# Design review: a two-helix interface on a DUF6922 domain

A single phenylalanine dominates this site. It stands on a helix of the target, a DUF6922 domain-containing protein from Chloroflexota, and several side chains of the starting minibinder crowd around it. No laboratory test stands behind this review: structures and binding effects alike are model predictions.

Target sequence: MSSMASSENTTTIEHPSSTNKLPSYTHRFFWDVDPMQLEIDEHYRYVVERLLEYGDLPAVRWLLAFFSPQDIIPVLQTSRRLSPFSANYWALFFDVNKENILCLSTPSLREPKPIWPY

Starting binder sequence: QRERKRERLERAMKLFEALAENYESLSDEEALRRMKEIFDAFPPEDREEVLPYDLEVLRKIARARRRRRRQ

The predicted pose of the binder on its target:
Amino acid sequence: MSSMASSENTTTIEHPSSTNKLPSYTHRFFWDVDPMQLEIDEHYRYVVERLLEYGDLPAVRWLLAFFSPQDIIPVLQTSRRLSPFSANYWALFFDVNKENILCLSTPSLREPKPIWPY
Amino acid sequence: QRERKRERLERAMKLFEALAENYESLSDEEALRRMKEIFDAFPPEDREEVLPYDLEVLRKIARARRRRRRQ
């Protein structure tokens, strides 16, 4: 119980309560939704995937500051939307074995295309 | 031991600059091999410092590959 009444006493100061919204400089990478309506905690996999694939330097720096590796690496490992080239790059960046990245490690089961398209 | 991080960043910048000039003639495997050489020169905690040099190149390559229809 903690927490309920006393938190109101501190709301007169700058609160980090608005961290669930995308910074304006990332909005252009979310062309298929209204980024002002997007809540990060409900759609974090989508946010991570989009910025890993398309983000510019400010957007990627925000991503890396906002999310921990514990949040990012599972998305990298399980995404089927990242291009193989981007997935390989981020595997190098995070020191993740390609064996643990779904779209790179299992050419395998049904393999409609090679790991390197083209 | 501050090991020569500046020298590693300068080497990374030169390698990415060369990659940016030649990426259309390289296979994805070759491009990634060159990127791996850069990251191998840095402990993981320092790799964010390479982003100003390599991210634009990554985006150029990824965009060029998307124009070929498949991933």
């Amino acid at each position: 119980m903690s927490s309920m009444a006393s938190s109101e006493n501190t709301t007169t100061i700058e609160h980090p309560s608005s961290t669930n919204k995308l910074p304006s400089y990332t909005h252009r990478f979310f062309w298929d939704v209204d980024p002002m309506q997007l809540e990060i905690d409900e759609h974090y996999r989508y946010v991570v995937e989009r910025l890993l694939e398309y983000g510019d330097l400010p957007a990627v720096r925000w991503l890396l500051a906002f999310f921990s590796p514990q949040d990012i690496i599972p998305v990298l490992q399980t995404s089927r939307r990242l291009s193989p080239f981007s997935a390989n790059y981020w595997a190098l960046f995070f020191d993740v074995n390609k064996e643990n990245i779904l779209c790179l490690s299992t050419p395998s089961l049904r393999e409609p295309k090679p790991i390197w398209p083209y | 031991q501050r090991e020569r991080k500046r020298e590693r960043l300068e080497r990374a910048m030169k390698l990415f600059e060369a990659l940016a000039e030649n990426y259309e003639s390289l296979s994805d495997e070759e491009a990634l091999r060159r990127m791996k050489e850069i990251f191998d020169a840095f402990p993981p905690e320092d790799r964010e410092e390479v982003l100003p040099y390599d991210l634009e190149v990554l985006r150029k390559i990824a965009r060029a590959r998307r124009r070929r229809r498949r991933q």

That phenylalanine is the target's Phe85. Along the same helix lie Ser86, Asn88, Tyr89, Trp90, Leu92 and Phe93. A second patch holds Leu57, Val60, Arg61 and Leu64, with Glu53, Gly55 and Asp56 nearby. The binder meets both surfaces with its helices 2 and 3. In the starting model, its Leu32, Met35 and Leu58 packed against Phe85, while Leu55 covered Leu57 and Val60.

## 1. Leu55 to Tyr and Leu58 to Tyr

The first round paired two helix 3 mutations, Leu55 to Tyr and Leu58 to Tyr, and the pair was strongly favored by the calculation, becoming the current lead. Tyr55 kept Leu55's packing on the target's Asp56, Leu57 and Val60, added Tyr89 and Trp90, and hydrogen-bonded to the backbone of Gly55. Tyr58 held Phe85 and Tyr89 and gained a hydrogen bond to Ser86. Tyrosine probably suits this mixed surface because it offers both an aromatic ring and a polar hydroxyl. The pose also shifted, so the two contributions cannot be separated.

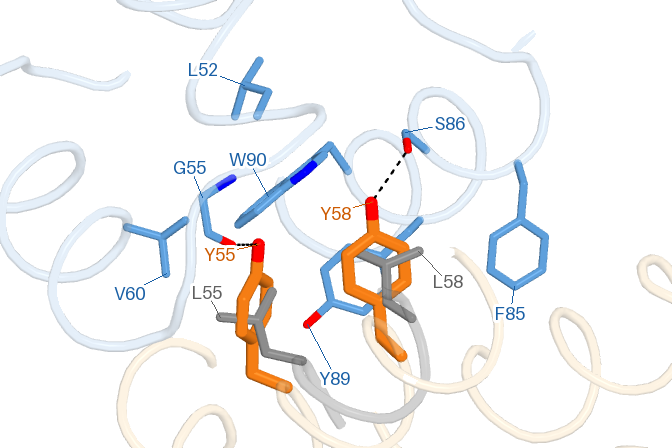
Leu55 to Tyr and Leu58 to Tyr, with old side chains gray, new ones orange and target residues, including Phe85, Ser86, Tyr89 and Trp90, blue. These views use one predicted model apiece and draw its polar contacts as dashes; a bond that most other predictions lack is treated as absent in the text.

## 2. Lys36 to Tyr and Arg66 to His

Lys36 to Tyr, on helix 2, was tried with Arg66 to His, on helix 3; together they were predicted to destabilize the complex severely, so the lead stood. Tyr36 still packed on the target's Leu92. Arg66 had formed a salt bridge with Glu53 and lain against Tyr54, whereas His66 only grazed Glu53. Loss of that charge pairing may have contributed.

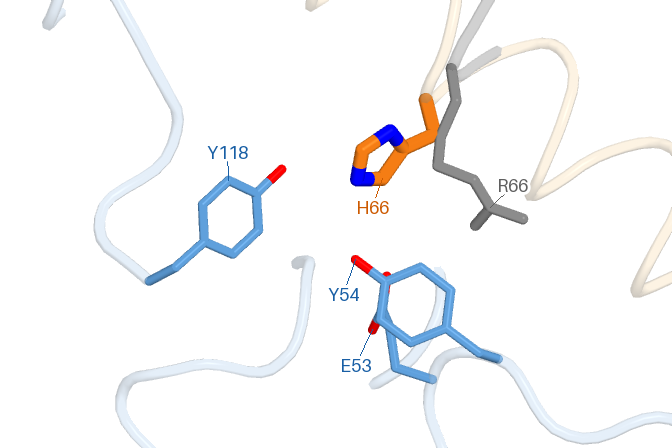
Arg66 to His, near the target's Glu53, Tyr54 and Tyr118.

## 3. Met35 to Gln and Leu51 to Asn

This round put polar amides at two greasy positions, Met35 to Gln on helix 2 and Leu51 to Asn on helix 3. The calculation disfavored the pair heavily, and the lead was kept. Met35 had packed on the target's Tyr89 and Leu51 on Phe93. The model could not place the variant reliably, so its new contacts are unknown. Polar side chains are probably a poor match for these aromatic neighbors.

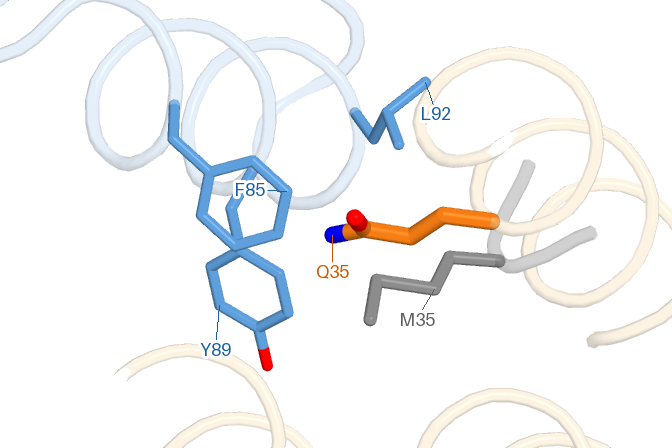
Met35 to Gln, with the variant laid onto the earlier design's pose, near the target's Phe85, Tyr89 and Leu92.

## 4. Leu32 to Met and Glu48 to Leu

With Leu32 to Met on helix 2 and Glu48 to Leu on helix 3, the complex was predicted to be much less stable, and the lead did not change. Met32 packed on the target's Phe85 and Asn88 just as Leu32 had. Leu48 kept Glu48's contact with Leu64 and added Phe93. Nothing in these contacts accounts for so large a drop.

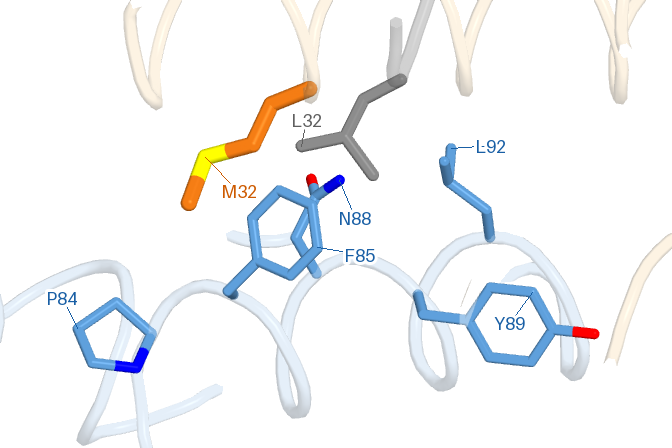
Leu32 to Met, near the target's Phe85, Asn88, Tyr89 and Leu92.

## 5. Met13 to Arg and Asp28 to Phe

Met13 to Arg, on helix 1, and Asp28 to Phe, on helix 2, were together disfavored by the calculation, leaving the lead in place. Neither side chain at position 13 touched the target steadily. At position 28, both aspartate and phenylalanine packed on the target's Phe85. The contacts therefore leave the loss unexplained.

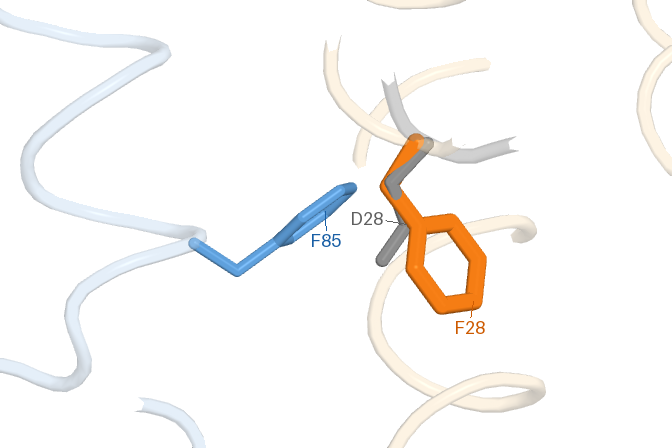
Asp28 to Phe, beside the target's Phe85.

## 6. Leu32 to Tyr and Ile61 to Val

Leu32 to Tyr on helix 2 came with Ile61 to Val on helix 3, and the combination was predicted to destabilize the complex; the lead carried on unaltered. Tyr32 left the target's Phe85 for Leu92 and Lys98, while keeping Asn88. Val61 still packed on Phe85, as Ile61 had. The larger tyrosine may not fit where leucine sat.

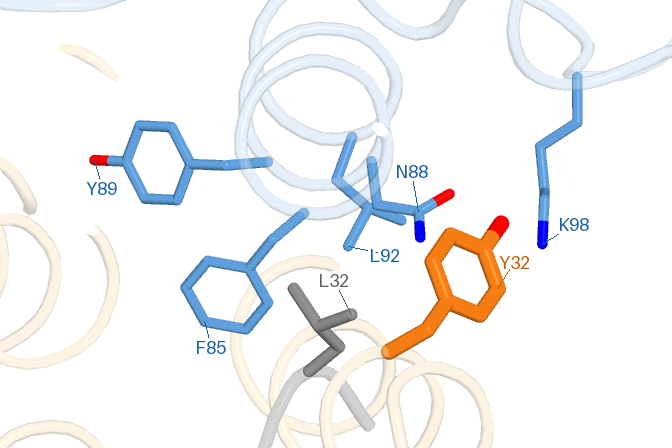
Leu32 to Tyr, near the target's Phe85, Asn88, Leu92 and Lys98.

## 7. Pro52 to Lys

Pro52 to Lys, a lone mutation on helix 3, was favored by the calculation and gave a new current lead. Pro52 had made only slight contact with the target's Leu57 and Arg61; Lys52 packed on Leu57, perhaps through its long aliphatic chain. Elsewhere, the binder's Lys36 gained a salt bridge with Asp95 and a hydrogen bond to the backbone of Leu92, and Glu48's backbone hydrogen-bonded to Arg61.

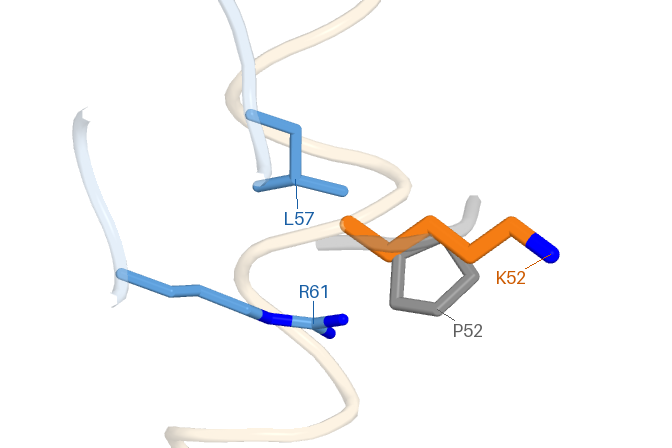
Pro52 to Lys, with the old binder laid onto the new pose, near the target's Leu57 and Arg61.

## 8. Lys52 to Thr and Tyr58 to Ile

Two helix 3 mutations, Lys52 to Thr and Tyr58 to Ile, were predicted to destabilize the complex by a wide margin, and the lead was retained. Thr52 exchanged packing on the target's Leu57 for a hydrogen bond to Arg61. Ile58 still touched Phe85 and Tyr89 but lost Ser86, and the shifted pose cost Lys36 its bonds to Leu92 and Asp95. Isoleucine has neither the ring nor the hydroxyl of tyrosine, a likely handicap here.

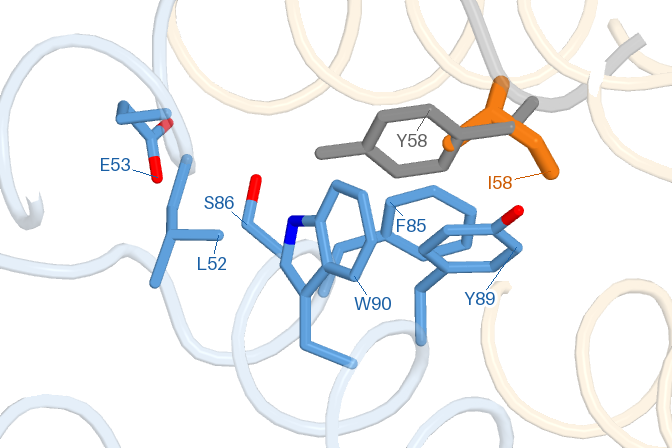
Tyr58 to Ile, near the target's Phe85, Ser86, Tyr89 and Trp90.

## 9. Arg59 to Lys and Arg66 to Glu

Arg59 to Lys and Arg66 to Glu, both on helix 3, were together favored by the calculation, and the pair became the current lead. Arg59 had hydrogen-bonded to the backbone of the target's Tyr54 and Gly55 and packed on Asp56; Lys59 kept only the Gly55 bond. Arg66 had packed on Tyr54, while Glu66 made no steady contact. The gain came despite fewer contacts, which do not explain it.

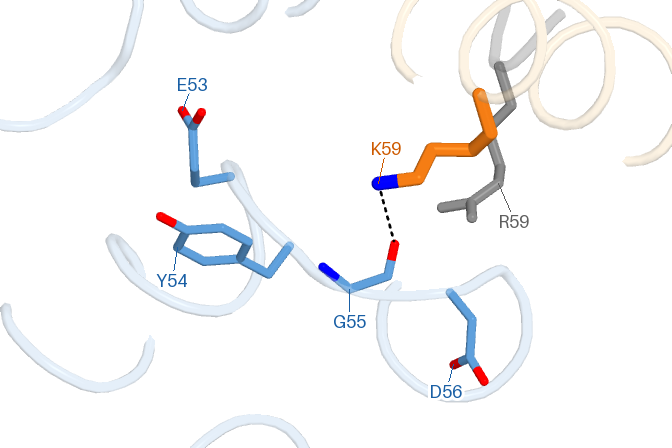
Arg59 to Lys, near the target's Glu53, Tyr54, Gly55 and Asp56.

## 10. Glu29 to Asp and Lys52 to Pro

Glu29 to Asp, on helix 2, and Lys52 to Pro, on helix 3, were disfavored by the calculation as a pair, so the lead held. Glu29 had formed a salt bridge with the target's Lys98, which Asp29 scarcely reached, plausibly because its side chain is shorter. Pro52 packed on Leu57, as Lys52 had.

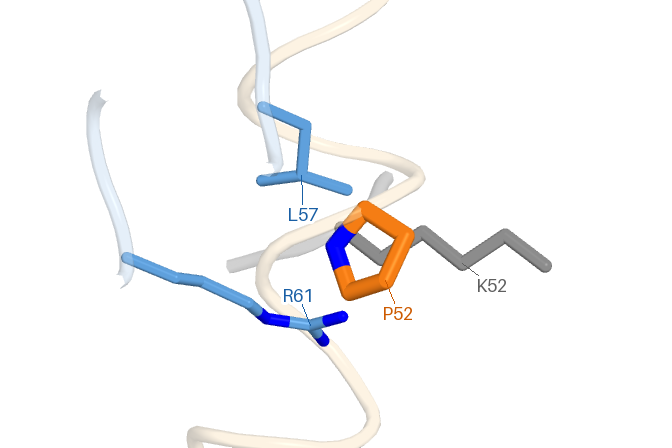
Lys52 to Pro, near the target's Leu57 and Arg61.

## 11. Asp28 to Arg and Arg33 to Lys

On helix 2, Asp28 to Arg and Arg33 to Lys were jointly predicted to destabilize the complex strongly; the lead was untouched. Arg28 still packed on the target's Phe85. Arg33 had sat near the like-charged Lys98, and Lys33 made no steady contact. The pose moved, and Lys36 lost its bonds to Leu92 and Asp95, a loss of charge pairing that may matter.

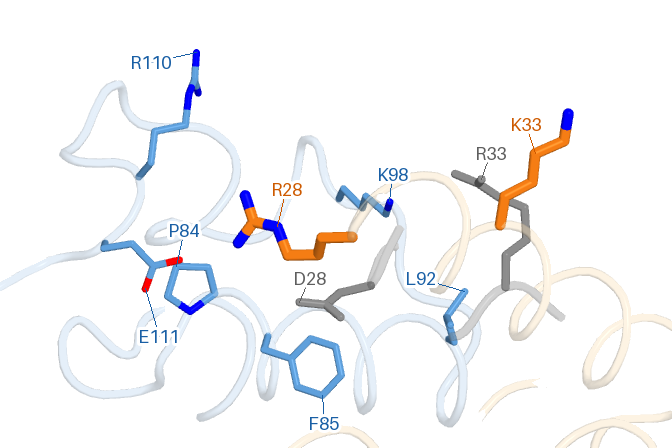
Asp28 to Arg and Arg33 to Lys, near the target's Phe85, Leu92, Lys98 and Glu111.

## 12. Phe39 to Met and Tyr58 to Phe

Phe39 to Met on helix 2, with Tyr58 to Phe on helix 3, left predicted binding about level, and the lead remained. Phe39 had only brushed the target's Phe93, and Met39 made no steady contact. Phe58 kept the packing on Phe85, Ser86 and Tyr89 without the hydrogen bond to Ser86. The ring may therefore matter more than the hydroxyl, though the paired mutation could mask a small cost.

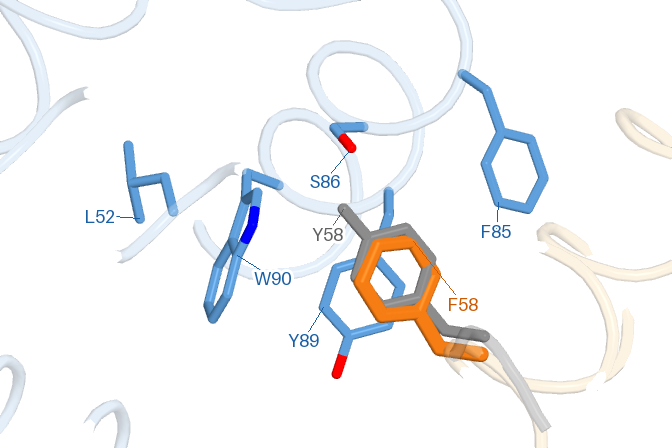
Tyr58 to Phe, near the target's Phe85, Ser86, Tyr89 and Trp90.

## 13. Phe39 to Ile and Arg65 to Lys

Phe39 to Ile, on helix 2, and Arg65 to Lys, on helix 3, were disfavored together by the calculation, and the lead was not replaced. Ile39 lost Phe39's marginal touch on the target's Phe93, while Lys65 packed on Phe85 as Arg65 had. Lys36 also lost its bonds to Leu92 and Asp95, which may explain part of the decline.

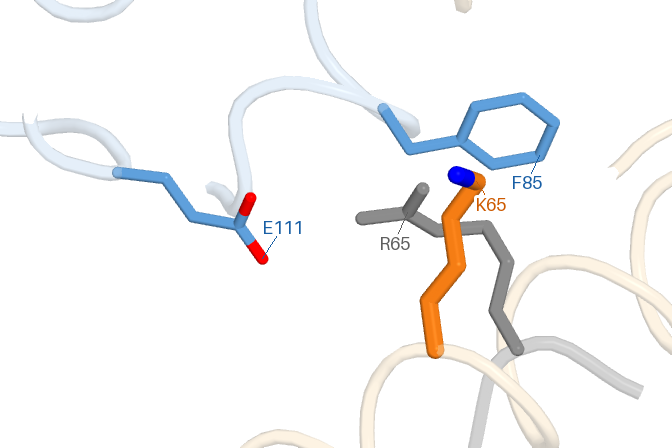
Arg65 to Lys, near the target's Phe85 and Glu111.

## 14. Arg33 to Phe

Arg33 to Phe, alone on helix 2, was neither favored nor disfavored by the calculation, and the lead stayed. Arg33 had sat near the target's like-charged Lys98; Phe33 merely skimmed Leu92. Removing a repulsion may have been offset by the weakness of the new contact.

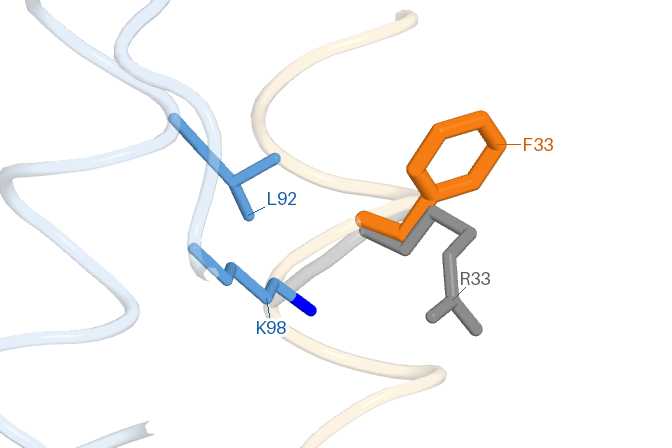
Arg33 to Phe, near the target's Leu92 and Lys98.

## 15. Glu29 to Asp

Glu29 to Asp, this time the only mutation, was predicted to leave stability essentially unchanged, so the lead was kept. Asp29 gave up the salt bridge with the target's Lys98 but hydrogen-bonded to Asn88, and the binder's Glu48 gained a salt bridge with Arg61. These new polar contacts may compensate for the lost one.

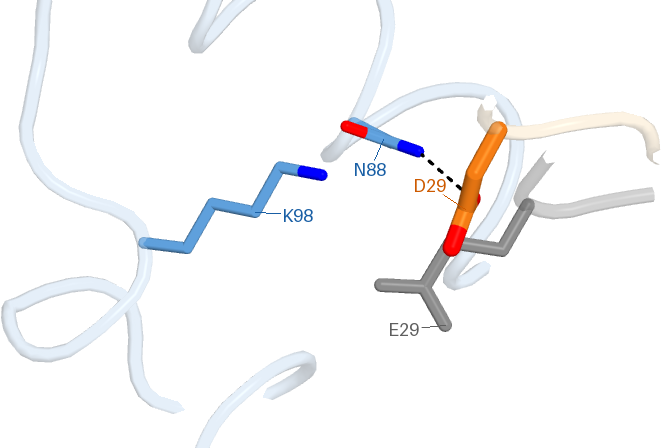
Glu29 to Asp, near the target's Asn88 and Lys98.

## 16. Tyr55 to Trp and Ile61 to Tyr

Larger aromatics entered helix 3 through Tyr55 to Trp and Ile61 to Tyr, a pair the calculation disfavored by a large margin; the lead survived. Trp55 kept the hydrogen bond to the target's Gly55 backbone and most of Tyr55's packing. Tyr61, however, barely met Phe85, where Ile61 had packed, and the pose shifted. Excess bulk is a plausible cause, but the pair does not show at which position.

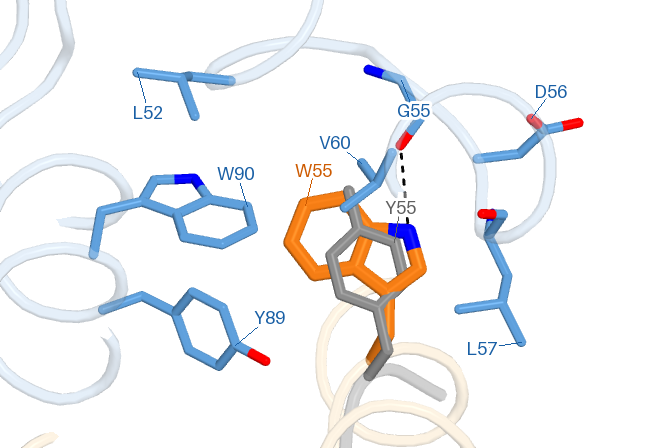
Tyr55 to Trp, near the target's Gly55, Leu57, Val60, Tyr89 and Trp90.

## 17. Glu48 to Leu and Lys52 to Arg

Glu48 to Leu and Lys52 to Arg, both on helix 3, were predicted to destabilize the complex greatly, and the lead was unchanged. Leu48 packed on the target's Leu64, but Glu48's backbone bond to Arg61 was gone. Arg52 lost Leu57 and sat near Arg61, where like charges probably repel. Lys59 also lost its bond to the Gly55 backbone.

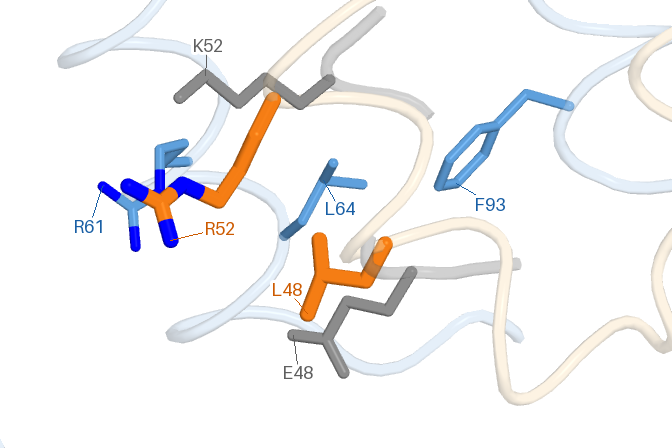
Glu48 to Leu and Lys52 to Arg, with the old binder laid onto the new pose, near the target's Arg61, Leu64 and Phe93.

## 18. Arg47 to Asn and Lys52 to Arg

Arg47 to Asn and Lys52 to Arg, again on helix 3, made almost no difference to predicted stability, and the lead was retained. Neither Arg47 nor Asn47 touched the target steadily. Arg52 packed on the target's Leu57, as Lys52 had, which fits the near-neutral result.

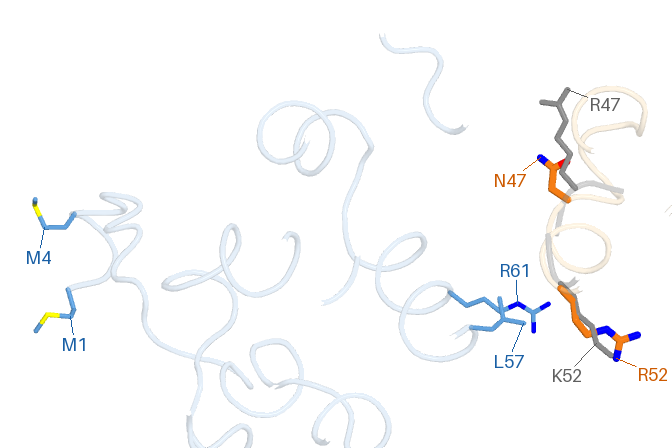
Lys52 to Arg and Arg47 to Asn, near the target's Met1, Met4, Leu57 and Arg61.

## The overall best

The lead from round 9 was never displaced. It carries Leu55 to Tyr, Leu58 to Tyr, Pro52 to Lys, Arg59 to Lys and Arg66 to Glu, and is predicted to bind far better than the starting design.

Final binder sequence: QRERKRERLERAMKLFEALAENYESLSDEEALRRMKEIFDAFPPEDREEVLKYDYEVYKKIARARERRRRQ

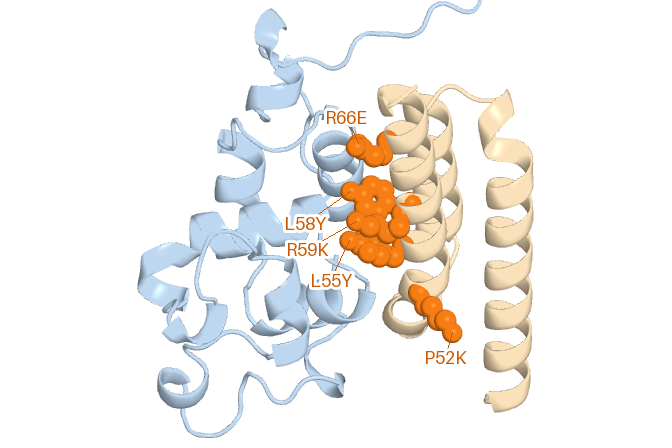
The whole final complex, with the target pale blue, the binder pale orange and the side chains that differ from the start shown as orange spheres.

## What this target wants from a binder

The predictions favor aromatic side chains on helix 3 facing the target's Phe85 and Tyr89. Position 58 took Tyr or Phe, while Ile fell in a heavily disfavored pair. Tyr is the best choice seen at 55; Trp there is doubtful, having been tested only alongside Ile61 to Tyr.

At 52, Lys beat Pro in a direct comparison. Restoring Pro came with a loss that Glu29 to Asp, neutral alone, does not readily explain. Arg was tolerated in one pair but not in another, which also carried Glu48 to Leu. That Glu48 mutation appeared in two heavily disfavored pairs, so keeping Glu is the cautious choice.

On helix 2, the safest course is to keep Leu32, Met35 and Asp28, since every change tried there sat in a losing pair. Lys36 is worth keeping for its predicted bonds to Leu92 and Asp95. Positions 29 and 33 look more forgiving: Asp29 and Phe33 were each neutral alone. Lys59 and Glu66 are favored only as a pair, for reasons the contacts do not reveal. Above all, avoid polar amides against the aromatic patch and extra bulk where the fit is already close, though both warnings rest on paired mutations.